Engineer: The target is a DUF386 domain-containing protein from Eubacteriales: MIIDRLKNAHLYYCLGERFEKGLRFLQDNWNRIHEFENGIHEIDGRDVYLLMRRYETVKLMDAKTEAHKKYADIQILKEGRERFGYQPLSKAGKMLEDYPERDVSYYEANPEFLTLQDDLFVIVLPEDAHCPDCACNDVPEPVTKAVIKVRVTD

The starting nanobody, numbered sequentially, is: EVQLLESGGGLVQPGGSLRLSCAASGRTSSIYYMGWFRQAPGKGREFVATIRRSDGKTYYGDSVKGRFTISRDNSKNTAYLQMNSLRAEDTAVYYCAAEALVPVPGRPRELIKYWGQGTQVTVSS

Predicted starting complex, target first:
């Protein structure tokens, strides 16, 4: 997993052409990212796309730990804050649910948490289990999240 | 299940002012944001302003920043758009929008957008 500030996003262009496209889009559009409606906005077809999400964070007891097989995520909040859990997928427990049509599986896990807010972004790869959307201090709050989905399979 | 009714549109001279109102009804307790979009003839819908109902935090489109002010009265479930220093390019249909929480199975509650029918603002030279 990568954790950094948006001003340093250029350091991660070397991850690949699709990552560079996604990171550049995020940098170029950050001051107006609020103008994108909820849902999918294509950057390079379905190889690189923006998923805008506006939602209320959940209490920890309702949180789920997930991973993706086909896509990496670049996650950053424009508004609000959340607790973001991380665990290597190799160290997670059993798979609880699997939804291949949505590119998501859910796991028993014991993640380590950080606070995602301001200009802090994370990059999670298929080997990174993550527990997103968690409320700070267990108090649900509205957030606006930009997720860049980057296809890592051919 | 959220209904929005705009009022306050009309004809105004350049440099003039108008105040738009948007009253919400229905499932109003679930509303988190109220705001305005506009659509000029032959153009797409443009973001104008939004306000978060809980704390009054505001956001503005670049073309209106400094000239327009959004506010709310939570007791009346109403948002207001004060439009000052109006220009010909502000001529449009102005649509109220509300974002309300909707349950989603297996996911956090999402903010879903509801639209009013629009009110015409014409800035005539």
């Amino acid at each position: 997993m990568i954790i950094d500030r948006l001003k340093n996003a250029h350091l991660y262009y070397c991850l690949g052409e699709r990552f560079e496209k996604g990171l550049r889009f995020l940098q170029d559009n950050w001051n107006r990212i609020h103008e994108f409606e909820n849902g999918i906005h294509e950057i390079d077809g379905r190889d690189v796309y923006l998923l805008m999400r506006r939602y209320e964070t959940v209490k920890l007891m309702d949180a789920k730990t997930e991973a993706h097989k086909k896509y990496a995520d670049i996650q950053i909040l424009k508004e609000g804050r959340e607790r973001f859990g991380y665990q290597p997928l190799s160290k997670a427990g059993k798979m609880l649910e699997d939804y291949p049509e949505r590119d998501v599986s859910y796991y028993e896990a014991n993640p380590e948490f950080l606070t995602l807010q301001d200009d802090l972004f994370v990059i999670v790869l298929p080997e990174d289990a993550h527990c997103p959307d968690c409320a700070c201090n267990d108090v649900p709050e509205p957030v606006t999240k930009a997720v860049i989905k980057v296809r890592v399979t051919d | 299940e959220v209904q929005l009714l705009e009022s306050g549109g009309g004809l105004v001279q350049p440099g003039g002012s108008l105040r738009l109102s948007c009253a919400a009804s229905g499932r109003t307790s679930s509303i988190y944001y109220m705001g305005w979009f506009r659509q000029a003839p032959g153009k797409g819908r443009e973001f104008v302003a939004t306000i978060r109902r809980s704390d009054g935090k505001t956001y503005y489109g670049d073309s209106v920043k400094g000239r327009f002010t959004i506010s709310r009265d939570n007791s009346k479930n109403t948002a207001y758009l004060q439009m000052n220093s109006l220009r010909a390019e502000d001529t449009a249909v102005y649509y109220c929008a509300a974002e309300a929480l909707v349950p989603v199975p297996g996911r956090p509650r999402e903010l879903i957008k509801y639209w009013g029918q629009g009110t015409q603002v014409t800035v005539s030279s």

Analyst: Every structure and outcome here comes from computation, not from measurement.

Engineer: The first variant pairs Tyr59Thr in CDR2 with Leu111Trp in CDR3. Tyr59 hydrogen-bonds to target Glu79, while Leu111 rests against target Arg54 and makes backbone hydrogen bonds to it and Asn38. Does the pair qualify as an improvement?

Analyst: It doesn't; predicted binding falls sharply, with no reliable pose. Threonine may be too short to reach Glu79, or tryptophan too bulky, but the effects can't be separated. The start remains the working design.

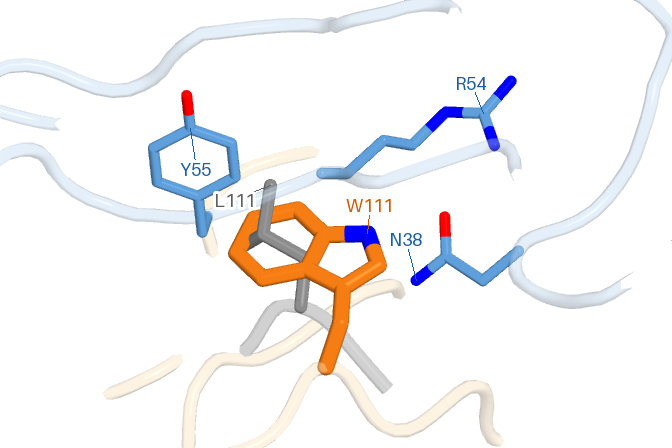
Leu111Trp overlaid on the earlier pose, with the old side chain gray, the new one orange, and target Asn38, Arg54 and Tyr55 blue. Only one of the repeated predictions is pictured each time, with dashes for its possible hydrogen bonds; some don't hold up in repeat predictions, and the text doesn't count them.

Engineer: Arg107 in CDR3 lies near target Arg102, a like charge. What does Arg107Gly do to affinity?

Analyst: Reduces it, as modelled, and the placement becomes uncertain. Removing repulsion doesn't explain that; perhaps glycine makes the loop too flexible. Arg107 stays.

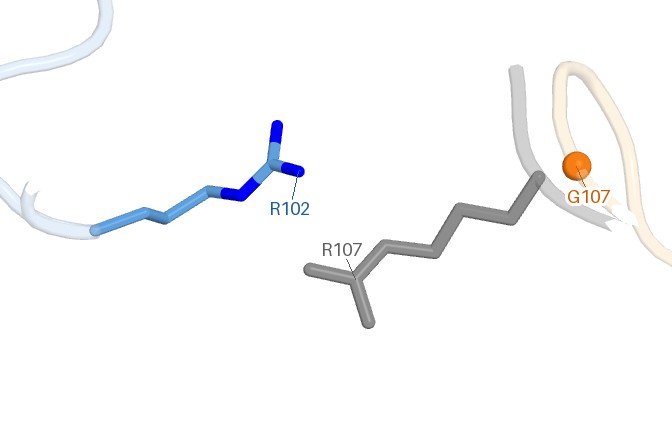
Arg107Gly with target Arg102.

Engineer: Lys113 in CDR3 just grazes target Glu37. What happens with Lys113Tyr?

Analyst: Predicted binding deteriorates, and no dependable pose emerges. The positive charge may help near that glutamate even without firm contact. Lysine stays.

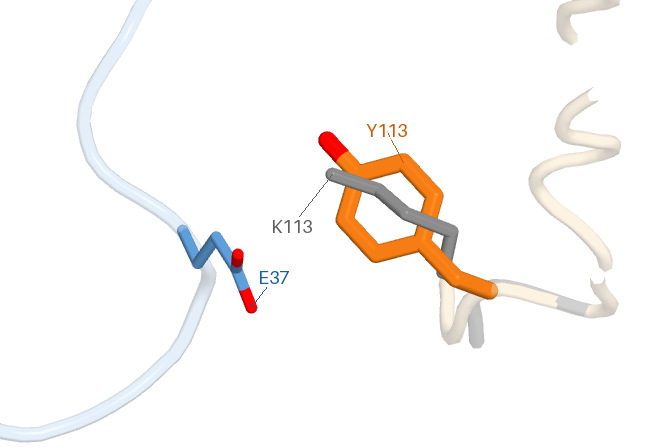
Lys113Tyr overlaid on the earlier pose, with target Glu37.

Engineer: Tyr32 in CDR1 hydrogen-bonds to target Glu56 and lies against Pro142, and Arg107 is still near target Arg102. Would Tyr32Arg with Arg107Met be an upgrade?

Analyst: No, a large predicted downgrade, with the pose unresolved. Losing an aromatic ring against proline could matter, but either edit might be responsible. Neither is kept.

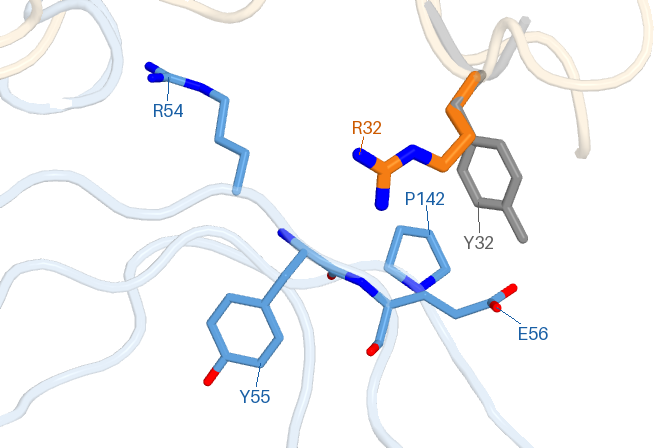
Tyr32Arg overlaid on the earlier pose, with target Arg54, Tyr55, Glu56 and Pro142.

Engineer: Tyr33 in CDR1 has no consistent target contact. Is Tyr33Lys better, worse or equivalent?

Analyst: A better binder, by prediction, so it becomes the working design. Lys33 has no consistent contact either, but binder Glu110 gains a hydrogen bond to target Asn38, and Leu111 now meets target Tyr55. The benefit seems indirect, perhaps from added positive charge near an acidic surface.

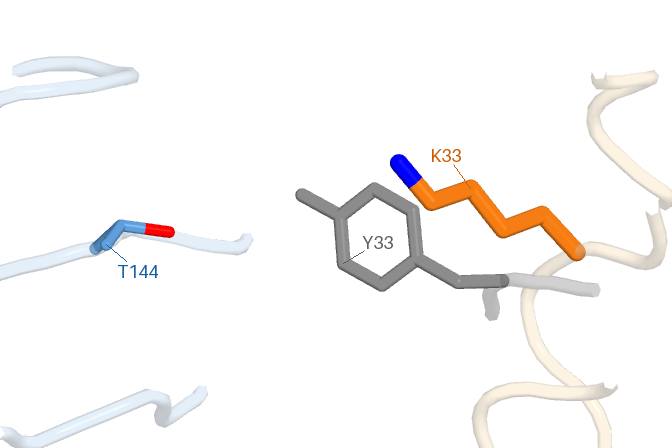
Tyr33Lys with target Thr144.

Engineer: Glu99 in CDR3 makes no lasting contact with the target. Does Glu99Leu qualify as an improvement?

Analyst: It doesn't; computed binding is about flat. Leucine finds no partner, and Glu110's bond to target Asn38 disappears. The position seems to matter little in this pose, and Glu99 stays.

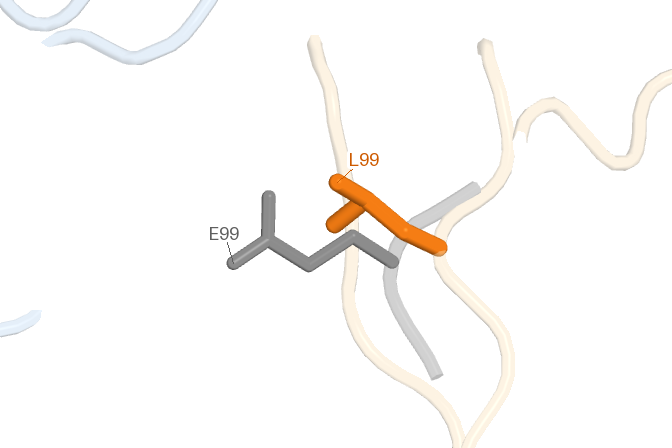
Glu99Leu, with no target residue close enough to draw.

Engineer: The binder's Arg53, in CDR2, also lacks a regular target contact. What does Arg53Trp do to affinity?

Analyst: Raises it, in the prediction, and the edit carries forward. Tryptophan doesn't engage the target steadily either, so the contacts leave this gain unexplained.

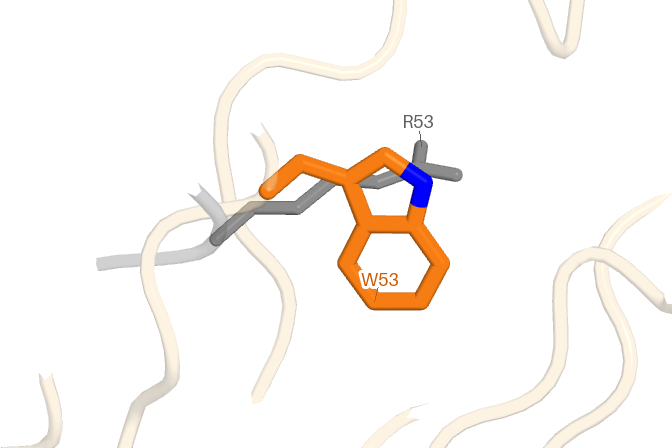
Arg53Trp, with no target residue within drawing range.

Engineer: In CDR3, Val104 has no stable contact, while Leu111 lies against target Arg54, Tyr55 and Pro142. What happens with Val104Gly plus Leu111Phe?

Analyst: Predicted binding improves, and both join the working design. Gly104 remains without a partner, and Phe111 keeps leucine's neighbours and backbone bonds. The pose shifts: Tyr32 hydrogen-bonds to target Glu79, Lys33 forms a salt bridge with it, and framework Phe47 meets target Glu35, while Pro108 leaves target Asp133. A broader ring or a more flexible loop could favor this seating; this variant can't say which.

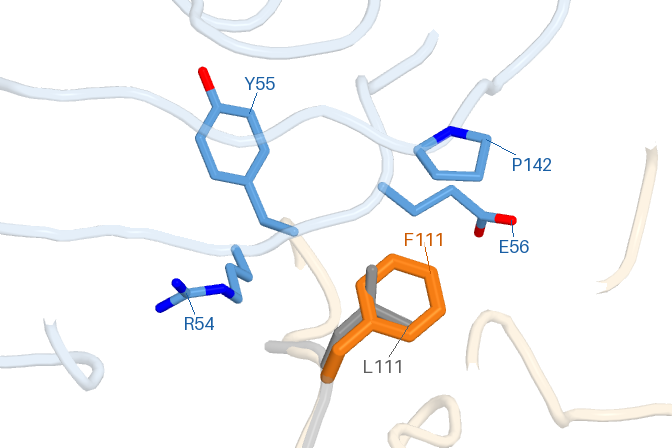
Leu111Phe with target Arg54, Tyr55, Glu56 and Pro142.

Engineer: Binder Glu99 now forms a salt bridge with target Arg54. Would Glu99Leu be an upgrade here?

Analyst: No, a steep predicted downgrade, without a trustworthy pose. Leucine can't pair with arginine's charge, which likely explains why an edit that was neutral before the bridge formed is now costly. Glu99 stays.

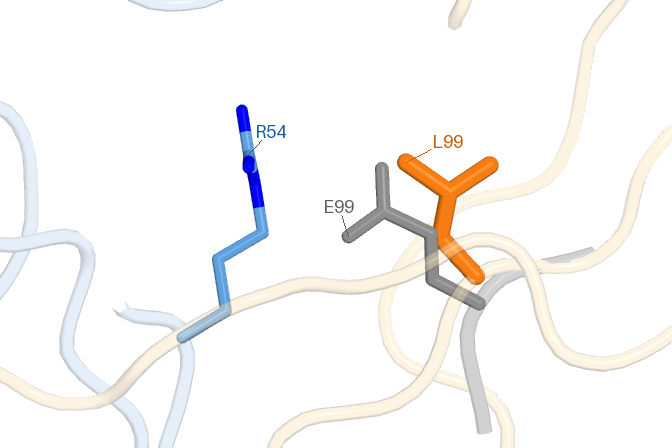
Glu99Leu overlaid on the earlier pose, with target Arg54.

Engineer: Binder Lys113 now has a salt bridge to target Glu37. Is Lys113Tyr better, worse or equivalent this time?

Analyst: Better, as modelled, and it is kept. Tyr113 only brushes target Glu37 and Arg54, and Arg107 and Pro108 leave target Val58, but framework Arg45 now bridges to Glu37. The shifted pose may let Arg45 take over lysine's role, which could explain why the same edit hurt earlier.

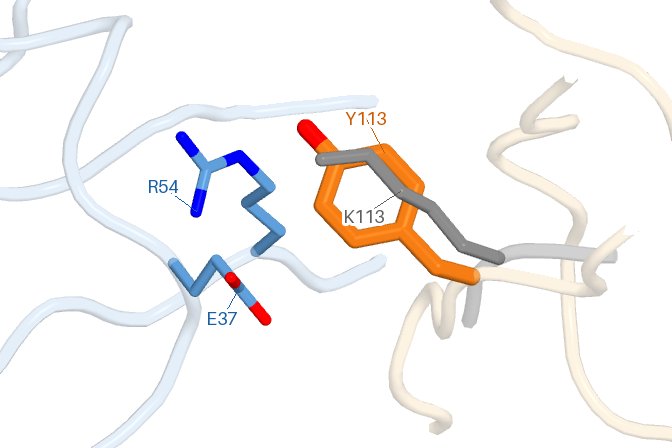
Lys113Tyr with target Glu37 and Arg54.

Engineer: Arg52 in CDR2 forms a salt bridge with target Glu79. Does Arg52Trp qualify as an improvement?

Analyst: It doesn't; predicted binding drops a long way, and no clear pose remains. Tryptophan probably removes a key charge pair and crowds the binder residues gathered around Glu79. Arg52 stays.

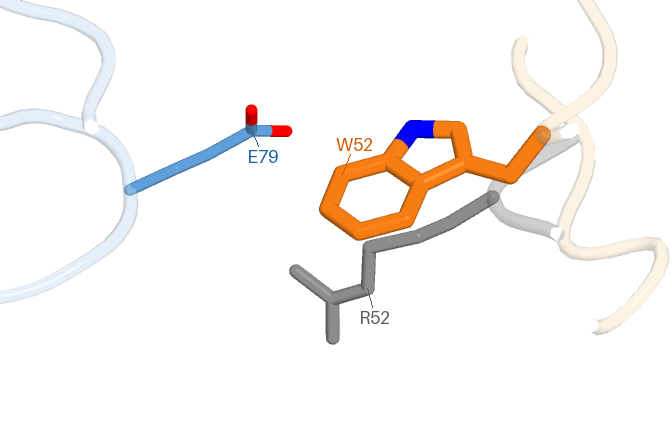
Arg52Trp with target Glu79.

Engineer: Arg107 now lies against target Asp62 in a salt bridge, and Phe111 covers target Arg54, Tyr55, Glu56 and Pro142. What does Arg107Gly with Phe111Leu do to affinity?

Analyst: Reduces it greatly, by prediction. Gly107 merely skims target Val58, and Leu111 keeps its backbone bonds but loses Glu56 and Pro142. The binder's own Asp62 also ends up near target Glu35, a like charge. Both lost charge pairing and thinner packing could contribute. Neither edit is kept.

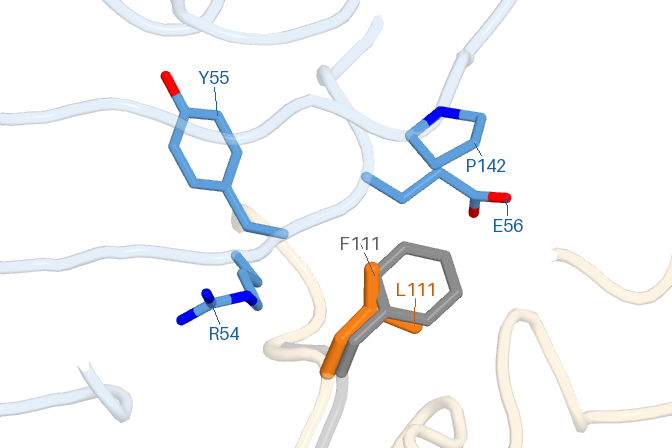
Phe111Leu with target Arg54, Tyr55, Glu56 and Pro142.

Engineer: Phe111 has that same patch, plus backbone bonds to target Asn38 and Arg54. What happens with Phe111Asn?

Analyst: Predicted binding deteriorates severely, and the pose is no longer credible. Asparagine has the same backbone groups, so the likely problem is a small polar side chain where a hydrophobic one fits. Phe111 stays.

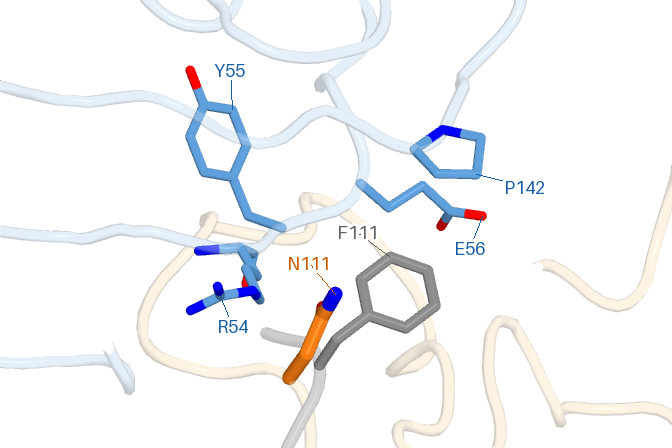
Phe111Asn overlaid on the earlier pose, with target Arg54, Tyr55, Glu56 and Pro142.

Engineer: Binder Tyr113 only lightly touches target Glu37 and Arg54. Would Tyr113Phe be an upgrade?

Analyst: No, more of a wash in the prediction. Phe113 settles against Arg54, and binder Trp115 against Glu37. The hydroxyl appears dispensable, but the working design keeps tyrosine.

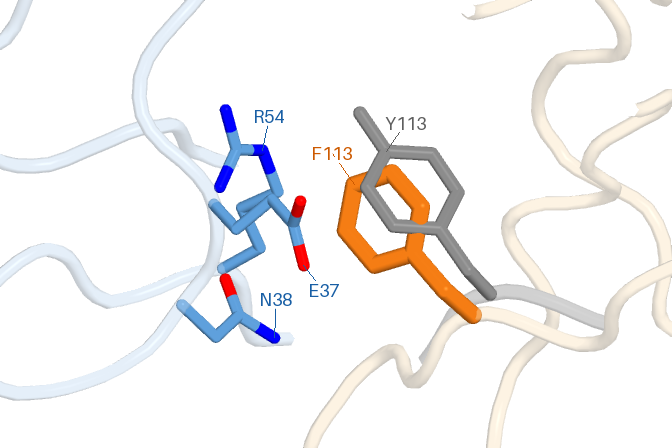
Tyr113Phe with target Glu37, Asn38 and Arg54.

Engineer: Phe111 still spans target Arg54, Tyr55, Glu56 and Pro142. Is Phe111Leu alone better, worse or equivalent?

Analyst: A worse binder, as computed, so Phe111 stays. Leucine holds the backbone bonds and the other neighbours but misses Glu56, suggesting that the ring fills the patch more fully. The decline is smaller than when Arg107Gly accompanied it, which implies that Arg107 contributes too.

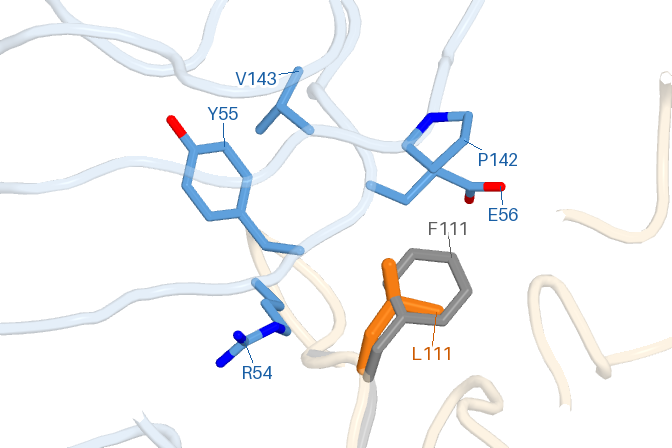
Phe111Leu with target Arg54, Tyr55, Glu56, Pro142 and Val143.

Engineer: Which design is best overall?

Analyst: The one carrying Tyr33Lys, Arg53Trp, Val104Gly, Leu111Phe and Lys113Tyr. It is predicted to bind far better than the start, with a confidently modelled interface: EVQLLESGGGLVQPGGSLRLSCAASGRTSSIYKMGWFRQAPGKGREFVATIRWSDGKTYYGDSVKGRFTISRDNSKNTAYLQMNSLRAEDTAVYYCAAEALVPGPGRPREFIYYWGQGTQVTVSS

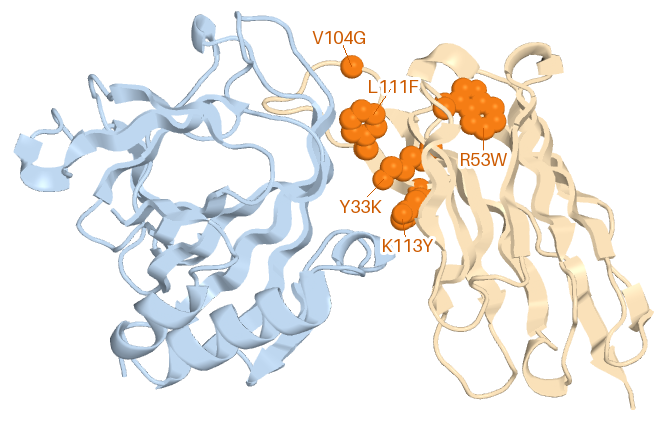
The final complex, with the target pale blue, the binder pale orange and side chains that differ from the start as orange spheres.

Engineer: What does this target want from a binder?

Analyst: The predictions favor CDR3 lying along the target's strand, with backbone bonds from binder positions 109 and 111 to target Glu56 and Arg54. Position 111 needs a hydrophobic side chain, with phenylalanine ahead of leucine and far ahead of asparagine.

Around that, they favor matched charges. Binder Arg52 and Lys33 pair with target Glu79, supported by hydrogen bonds from Tyr32 and Tyr59. Binder Arg45, Arg107 and Arg109 pair with target Glu37, Asp62 and Glu56 respectively, and binder Glu99 with target Arg54. In this pose, position 113 accepts tyrosine or phenylalanine, and Trp53 is favored for no visible reason.

They disfavor hydrophobic replacements for the salt bridges at 52 and 99, glycine at 107, and shrinking 111. They also caution against assuming an edit's effect survives a change of pose, since the outcomes at both 99 and 113 differed after the shift.